The starting design was an 88-residue helical minibinder, modelled with two of its helices against a chorismate mutase from Alphaproteobacteria.

Target sequence: MTLTKPQAVQCQSLTEIREQIDRMDRLIVPLLAERLSYVAQAAAFKPTRADAVVPWRVEDVVSKAKSHAAECGMDLPTIEAIYRALVAASIAHEEQVWDTLNTKE

Starting binder sequence: MSAEERRRRAEIRRFWRAYQAGMGAIYGFYKQPGVITEEEFREIEETGSRMMREVMRAGRATDEQMRRLAEFFAKVAEKLRRRKEAAQ

Backbone model:
Amino acid sequence: MTLTKPQAVQCQSLTEIREQIDRMDRLIVPLLAERLSYVAQAAAFKPTRADAVVPWRVEDVVSKAKSHAAECGMDLPTIEAIYRALVAASIAHEEQVWDTLNTKE
Amino acid sequence: MSAEERRRRAEIRRFWRAYQAGMGAIYGFYKQPGVITEEEFREIEETGSRMMREVMRAGRATDEQMRRLAEFFAKVAEKLRRRKEAAQ
């Protein structure tokens, strides 16, 4: 899918700005939920809980997000901060899923 | 946990770590323009993933599987190293 540059409407009030942000959040959260479902599936392929962390893969994900952000004209330090937090939260979730799949005495 | 179960888990962890170390080395080439394509990188990862799935399914990693993994990454790394040198 080719990303297009975002085009924001010009807002005339803080109320309107907040309404637009709320609208965007309703679009963003379902995408994050779908992404997380794939992260959860990865747990079955890991031999130990600690293997939810794959350092080269973390760097690859962040690098690709920065590439997408560049195409959209988004601030690169901003997207990096977001994606490192997203990946960290995703790893924590994958560890929890790993625990449920690997019940041991 | 029995001594045998501990041994098999250690084998699997060793295999996983070797596989990820191999991928990390190949990723070093992937970051460099013109050395490896996204499709080639994906194919290398899929090959390692298949070997790992066999290990997980079997509940252990044999010496033969370790040798095949090491040979695979050694061949890929040599190919990419030569390709990088040819591009200089």

On the binder's first helix, Ile12, Arg13 and Trp16 lay against the target's Lys46 to Thr48 loop, and Trp16 hydrogen-bonded to target Asp51. Binder Met52 and Met56 reached the loop's Pro47 from the second helix. Further along, binder Gln20, Met23, Tyr27, Phe41 and Glu45 surrounded target Trp56, while binder Glu38 formed a salt bridge with target Lys64. All structures were predicted, and effects on binding were computed from their interfaces rather than measured.

## Variant 1: Gly24 and Phe41

Mutating binder Gly24 to Arg and Phe41 to Lys decreased predicted affinity. Phe41 had rested against target Trp56, which Gly24 only grazed, and the variant could not be placed reliably. Two long, charged side chains may have suited this largely nonpolar cluster poorly.

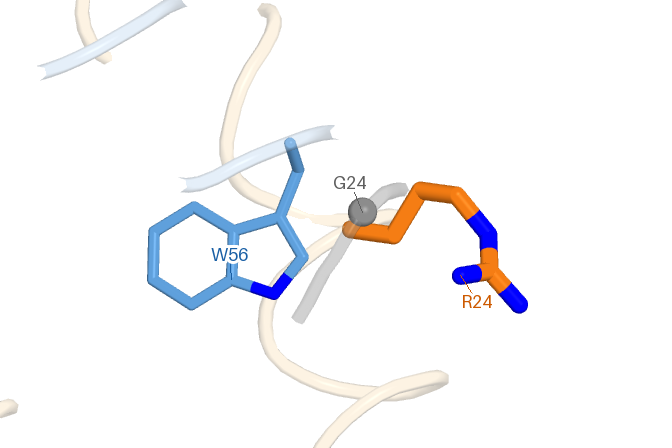
Binder Gly24 to Arg near target Trp56, with the old residue gray, the new one orange and the target blue. Dashes in these pictures mark polar contacts in a single prediction; the description keeps to bonds found in a majority of the models.

## Variant 2: Met52

Binder Met52 to Phe was predicted to be neutral and was not kept. Methionine had packed against target Pro47, whereas phenylalanine lightly touched target Phe45 and Pro47, apparently an even exchange of hydrophobic contacts.

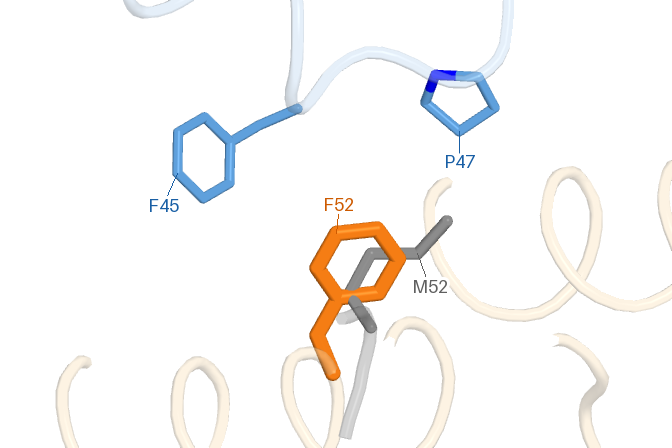
Binder Met52 to Phe beside target Phe45 and Pro47.

## Variant 3: Tyr27, Glu45 and Arg53

With Tyr27 to Phe, Glu45 to Arg and Arg53 to Tyr, the design was expected to be a weaker binder. No dependable pose emerged. Phenylalanine lacks the hydroxyl that probably linked binder Tyr27 to the backbone of target Asp60, although the charge reversal beside target Trp56 could also have mattered.

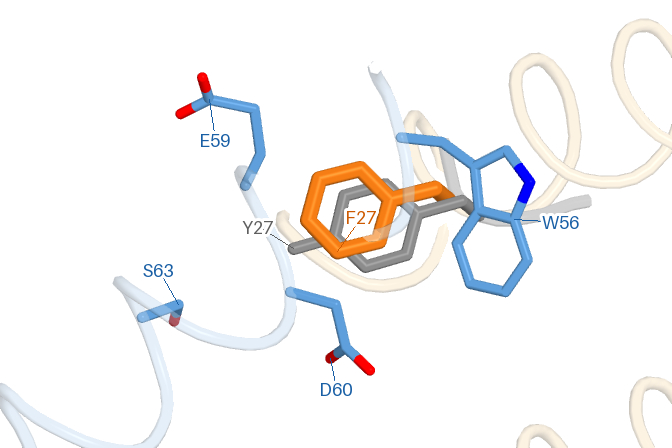
Binder Tyr27 to Phe with target Trp56, Glu59, Asp60 and Ser63.

## Variant 4: Arg9 and Tyr27

Binder Arg9 to Gln with Tyr27 to Asp was predicted to be deleterious, and the binder's placement became uncertain. Glutamine removed a positive charge that had sat near target Lys104. Aspartate, however, replaced a ring packed against target Trp56, Glu59 and Asp60, and those two acids may have repelled it.

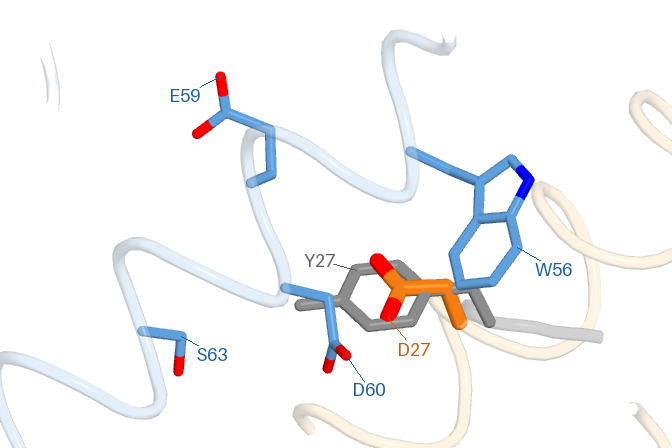
Binder Tyr27 to Asp with target Trp56, Glu59, Asp60 and Ser63.

## Variant 5: Gln20 and Tyr30

Predicted affinity decreased with binder Gln20 to Asn and Tyr30 to Ser. The modelled complex was too uncertain to show why. Asparagine may have been too short to keep the hydrogen bond to target Trp56, while serine replaced a ring that had skimmed target Asp60 and Lys64.

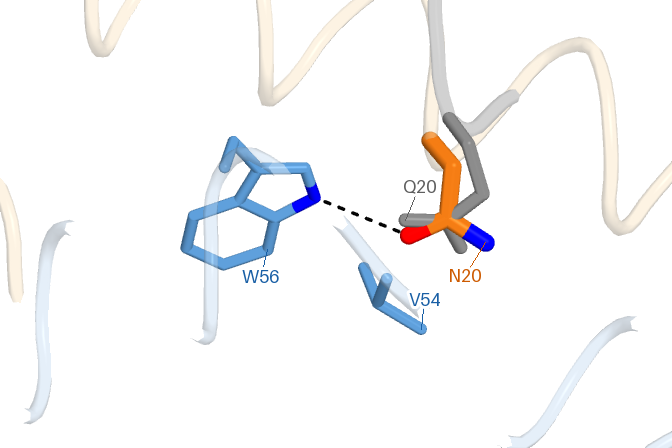
Binder Gln20 to Asn near target Val54 and Trp56.

## Variant 6: Arg13 and Met52

Combining binder Arg13 to Ala with Met52 to Phe increased predicted affinity, making this the best design so far. Arginine had leaned on target Thr48, but alanine only brushed the loop, and binder Phe52 now packed against target Pro47. Binder Gln20 gained contact with target Val54, while binder Trp16 lost its hydrogen bond to target Asp51. Since Phe52 alone had appeared neutral, the gain probably depended on Ala13, by itself or in partnership.

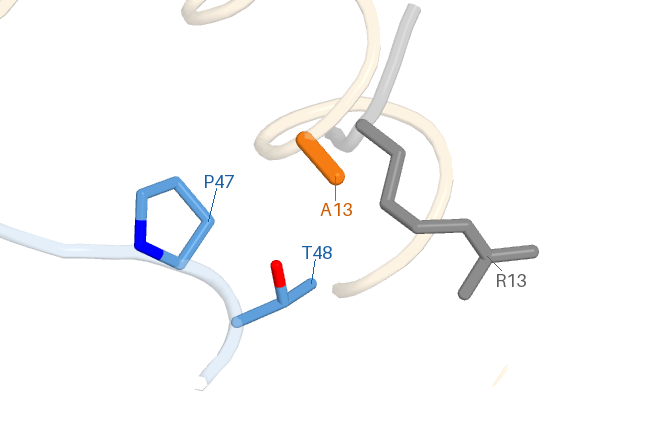
Binder Arg13 to Ala beside target Pro47 and Thr48.

## Variant 7: Arg9

Binder Arg9 to Pro left predicted affinity essentially unchanged and was not adopted. Arginine's faint contact with target Asn102 disappeared. Proline often disrupts helices, but no net cost was apparent at this peripheral position.

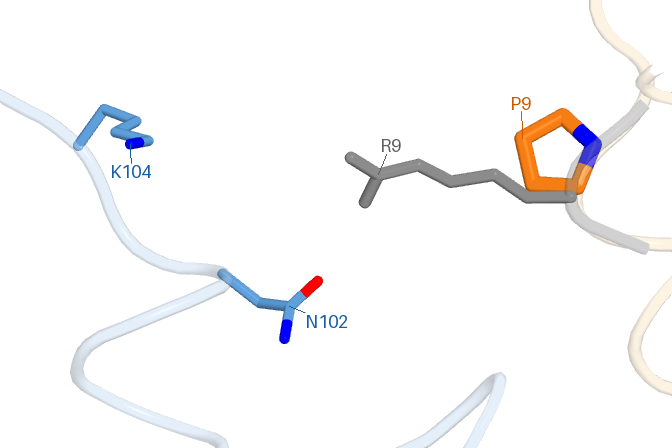
Binder Arg9 to Pro with target Asn102 and Lys104.

## Variant 8: Glu5, Gln20 and Tyr30

Together, binder Glu5 to Arg, Gln20 to Arg and Tyr30 to Phe were predicted to be deleterious. Gln20 had fitted against target Val54 while hydrogen-bonding to target Trp56. A longer, charged arginine may not have reproduced that geometry, but without a trustworthy pose the cause remained unresolved.

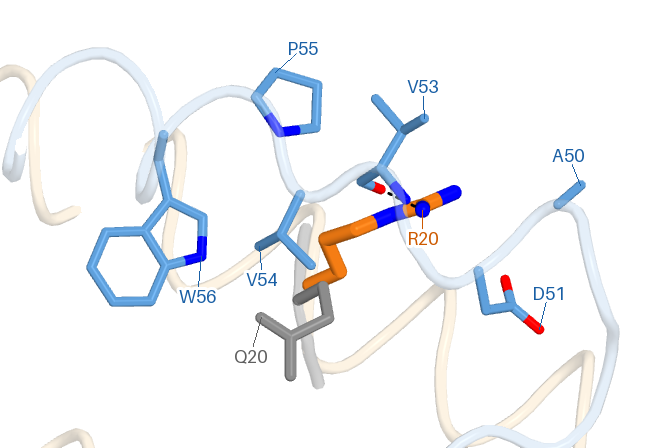
Binder Gln20 to Arg with target residues including Asp51, Val54 and Trp56.

## Variant 9: Ile12 and Ile26

Shortening binder Ile12 to Val and Ile26 to Val was predicted to be beneficial, and both mutations were carried forward. Val12 kept the contact with target Pro47, and position 26 stayed outside the interface. Binder Trp16 regained its hydrogen bond to target Asp51, and binder Met56 settled against target Phe45, suggesting a small adjustment in fit.

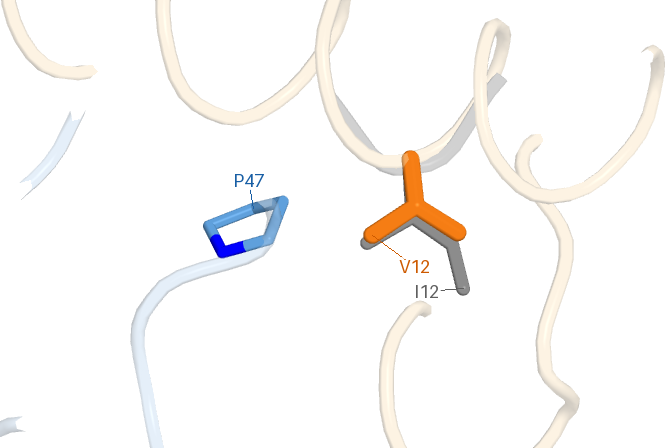
Binder Ile12 to Val beside target Pro47.

## Variant 10: Met56

Mutating binder Met56 to His increased predicted affinity, and the histidine was kept. Both side chains lay against target Phe45, so the contacts alone did not explain the gain. Histidine's flat ring may have matched that aromatic neighbour better than flexible methionine.

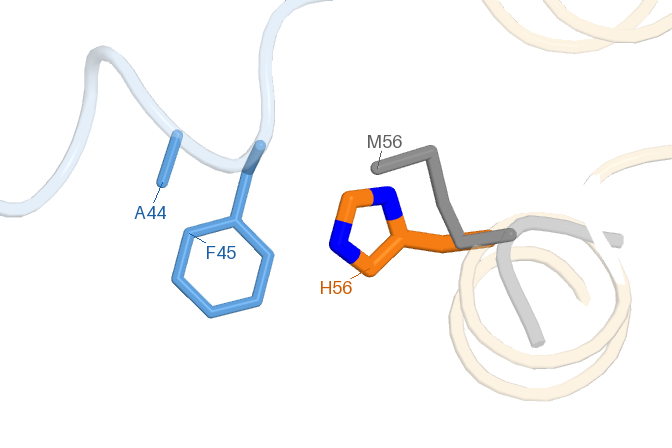
Binder Met56 to His beside target Ala44 and Phe45.

## Variant 11: Tyr27 and His56

The variant with Tyr27 to Ser and His56 to Trp was expected to be a much weaker binder. The new tryptophan covered target Phe45, Lys46 and Pro47. Serine, though, scarcely reached target Trp56 and lost tyrosine's packing and backbone hydrogen bonds with target Glu59 and Asp60. That loss seemed the likelier cause, although neither mutation was tested alone.

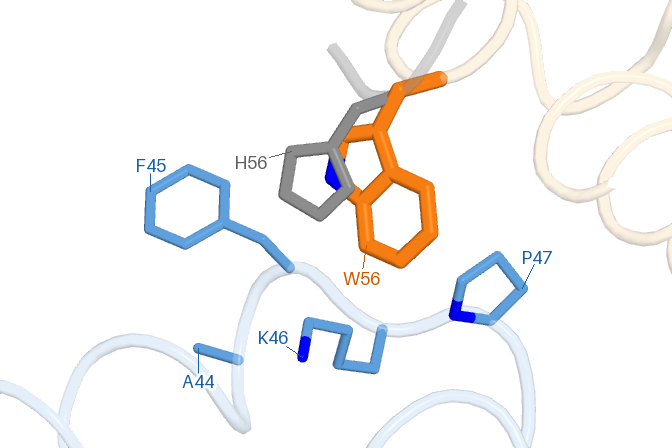
Binder His56 to Trp with target Ala44, Phe45, Lys46 and Pro47.

## Variant 12: Tyr27 and Glu45

Binder Tyr27 to Asn with Glu45 to Tyr sharply decreased predicted affinity and left no reliable binding arrangement. Asparagine was probably too small to span target Trp56, Glu59 and Asp60. A new ring at binder position 45, which had only grazed target Trp56 in the best design so far, evidently offered no rescue.

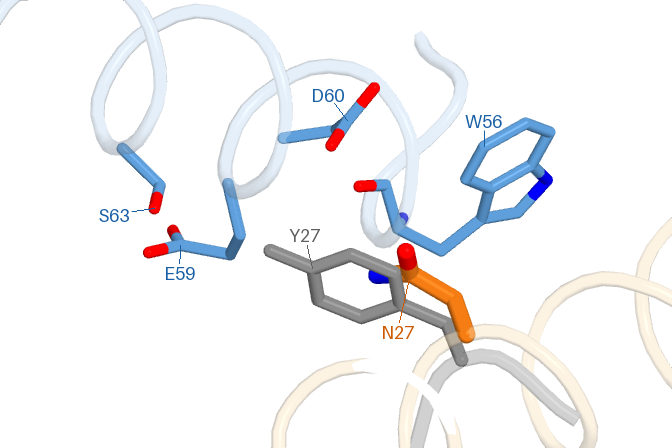
Binder Tyr27 to Asn, overlaid on the earlier design's pose, with target Trp56, Glu59, Asp60 and Ser63.

## Variant 13: Arg17 and Arg53

Binder Arg17 to Lys and Arg53 to Val were jointly predicted to be beneficial, and both were retained. Arg17's light touch on target Asp51 was lost, and neither new residue contacted the target consistently. The effect may have been indirect, since neighbouring binder Phe52 gained packing against target Phe45.

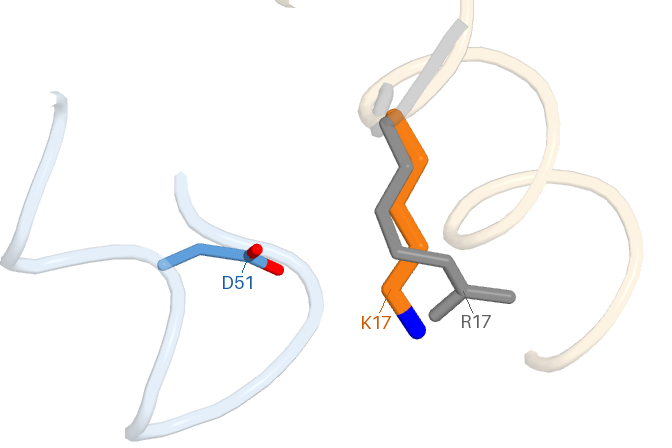
Binder Arg17 to Lys with target Asp51.

## Variant 14: Glu4, Ile36 and Phe52

With Glu4 to Arg, Ile36 to Met and Phe52 to Tyr, the variant was expected to be a stronger binder and became the best design so far. Where Phe52 had packed against target Phe45, Tyr52 hydrogen-bonded to that residue's backbone. Binder Glu45 also regained packing against target Trp56. Positions 4 and 36 made no lasting target contact, so the added hydroxyl was a plausible, though unisolated, explanation.

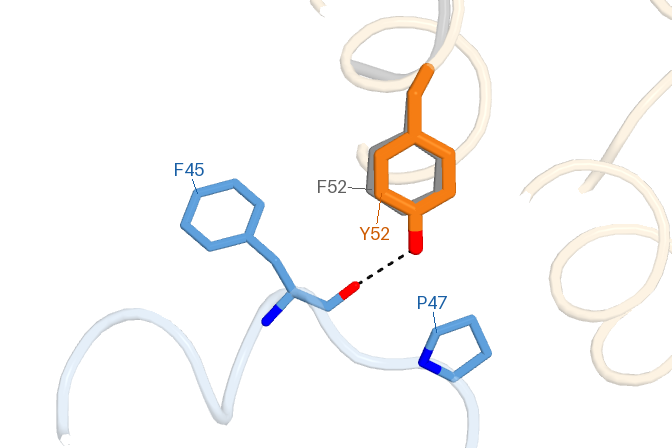
Binder Phe52 to Tyr beside target Phe45 and Pro47.

## Variant 15: Met23, Glu38 and Phe41

Binder Met23 to Arg, Glu38 to Arg and Phe41 to Asp were together predicted to be strongly deleterious. Arg23 still lay against target Trp56, but binder positions 41 and 45 no longer did, and position 38 lost its slight contact with target Lys64. Binder Tyr27 switched its hydrogen bond from the backbone of target Asp60 to that of Glu59, and binder Gln20 gained contact with target Val54. Replacing nonpolar neighbours of the target tryptophan with charges probably contributed to the decline.

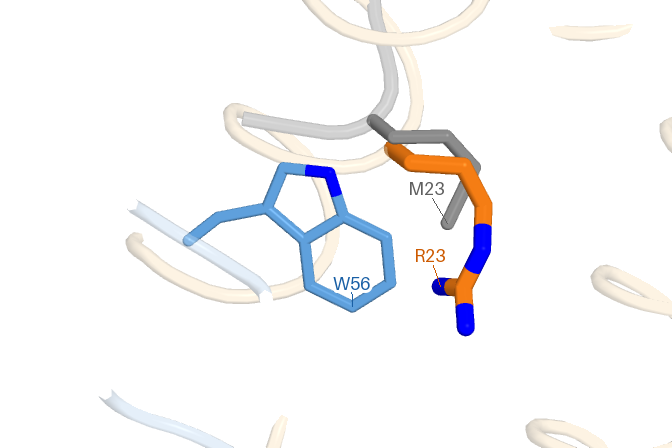
Binder Met23 to Arg beside target Trp56.

## Variant 16: Gln20 and Phe41

Changing binder Gln20 to Glu and Phe41 to Leu decreased predicted affinity. Glutamate lost the hydrogen bond to target Trp56 and only skimmed target Val54 to Trp56, perhaps because it lacks glutamine's donor group. Leucine lost phenylalanine's contact with that tryptophan, suggesting that size and shape mattered alongside hydrophobicity.

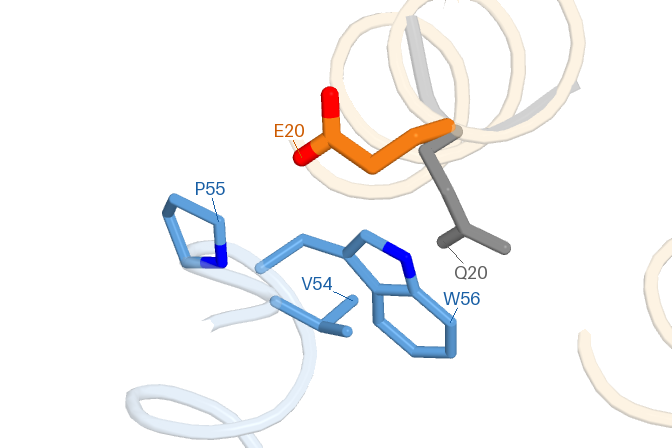
Binder Gln20 to Glu with target Val54, Pro55 and Trp56.

## The resulting design

Variant 14 was the best overall, with predicted affinity far above that of the starting design.

Final binder sequence: MSARERRRRAEVARFWKAYQAGMGAVYGFYKQPGVMTEEEFREIEETGSRMYVEVHRAGRATDEQMRRLAEFFAKVAEKLRRRKEAAQ

It carried Glu4 to Arg, Ile12 to Val, Arg13 to Ala, Arg17 to Lys, Ile26 to Val, Ile36 to Met, Met52 to Tyr, Arg53 to Val and Met56 to His, and its interface was predicted with confidence.

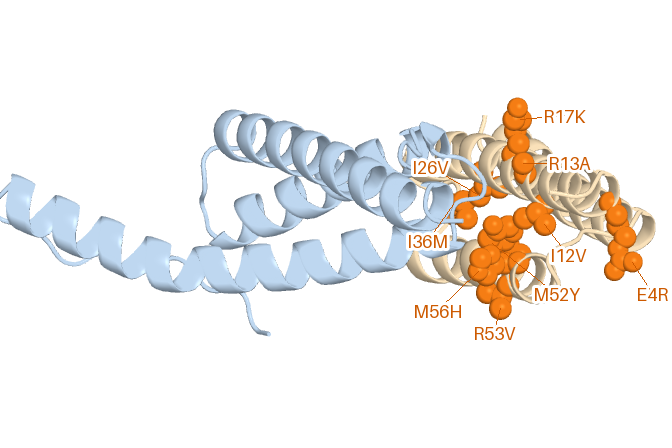
The final complex, with the target pale blue, the binder pale orange and side chains that differ from the start as orange spheres.

Around target Trp56, the predictions favored keeping the binder's original cluster: aromatic Tyr27 and Phe41, nonpolar Met23 and the hydrogen-bonding amide of Gln20, with Glu45 alongside. Around target Phe45 to Pro47, they favored small side chains at binder positions 12 and 13, histidine at 56 and a tyrosine at 52 able to bond to the backbone. Binder Trp16, never mutated, bridged this patch and target Asp51.

The predictions argued against replacing binder Tyr27, Gln20 or Phe41, or introducing charges around target Trp56, although these changes always came with other mutations. Overall, they favored a binder that preserved the enclosure of that tryptophan while refining its fit against the target's Phe45 and the adjoining loop.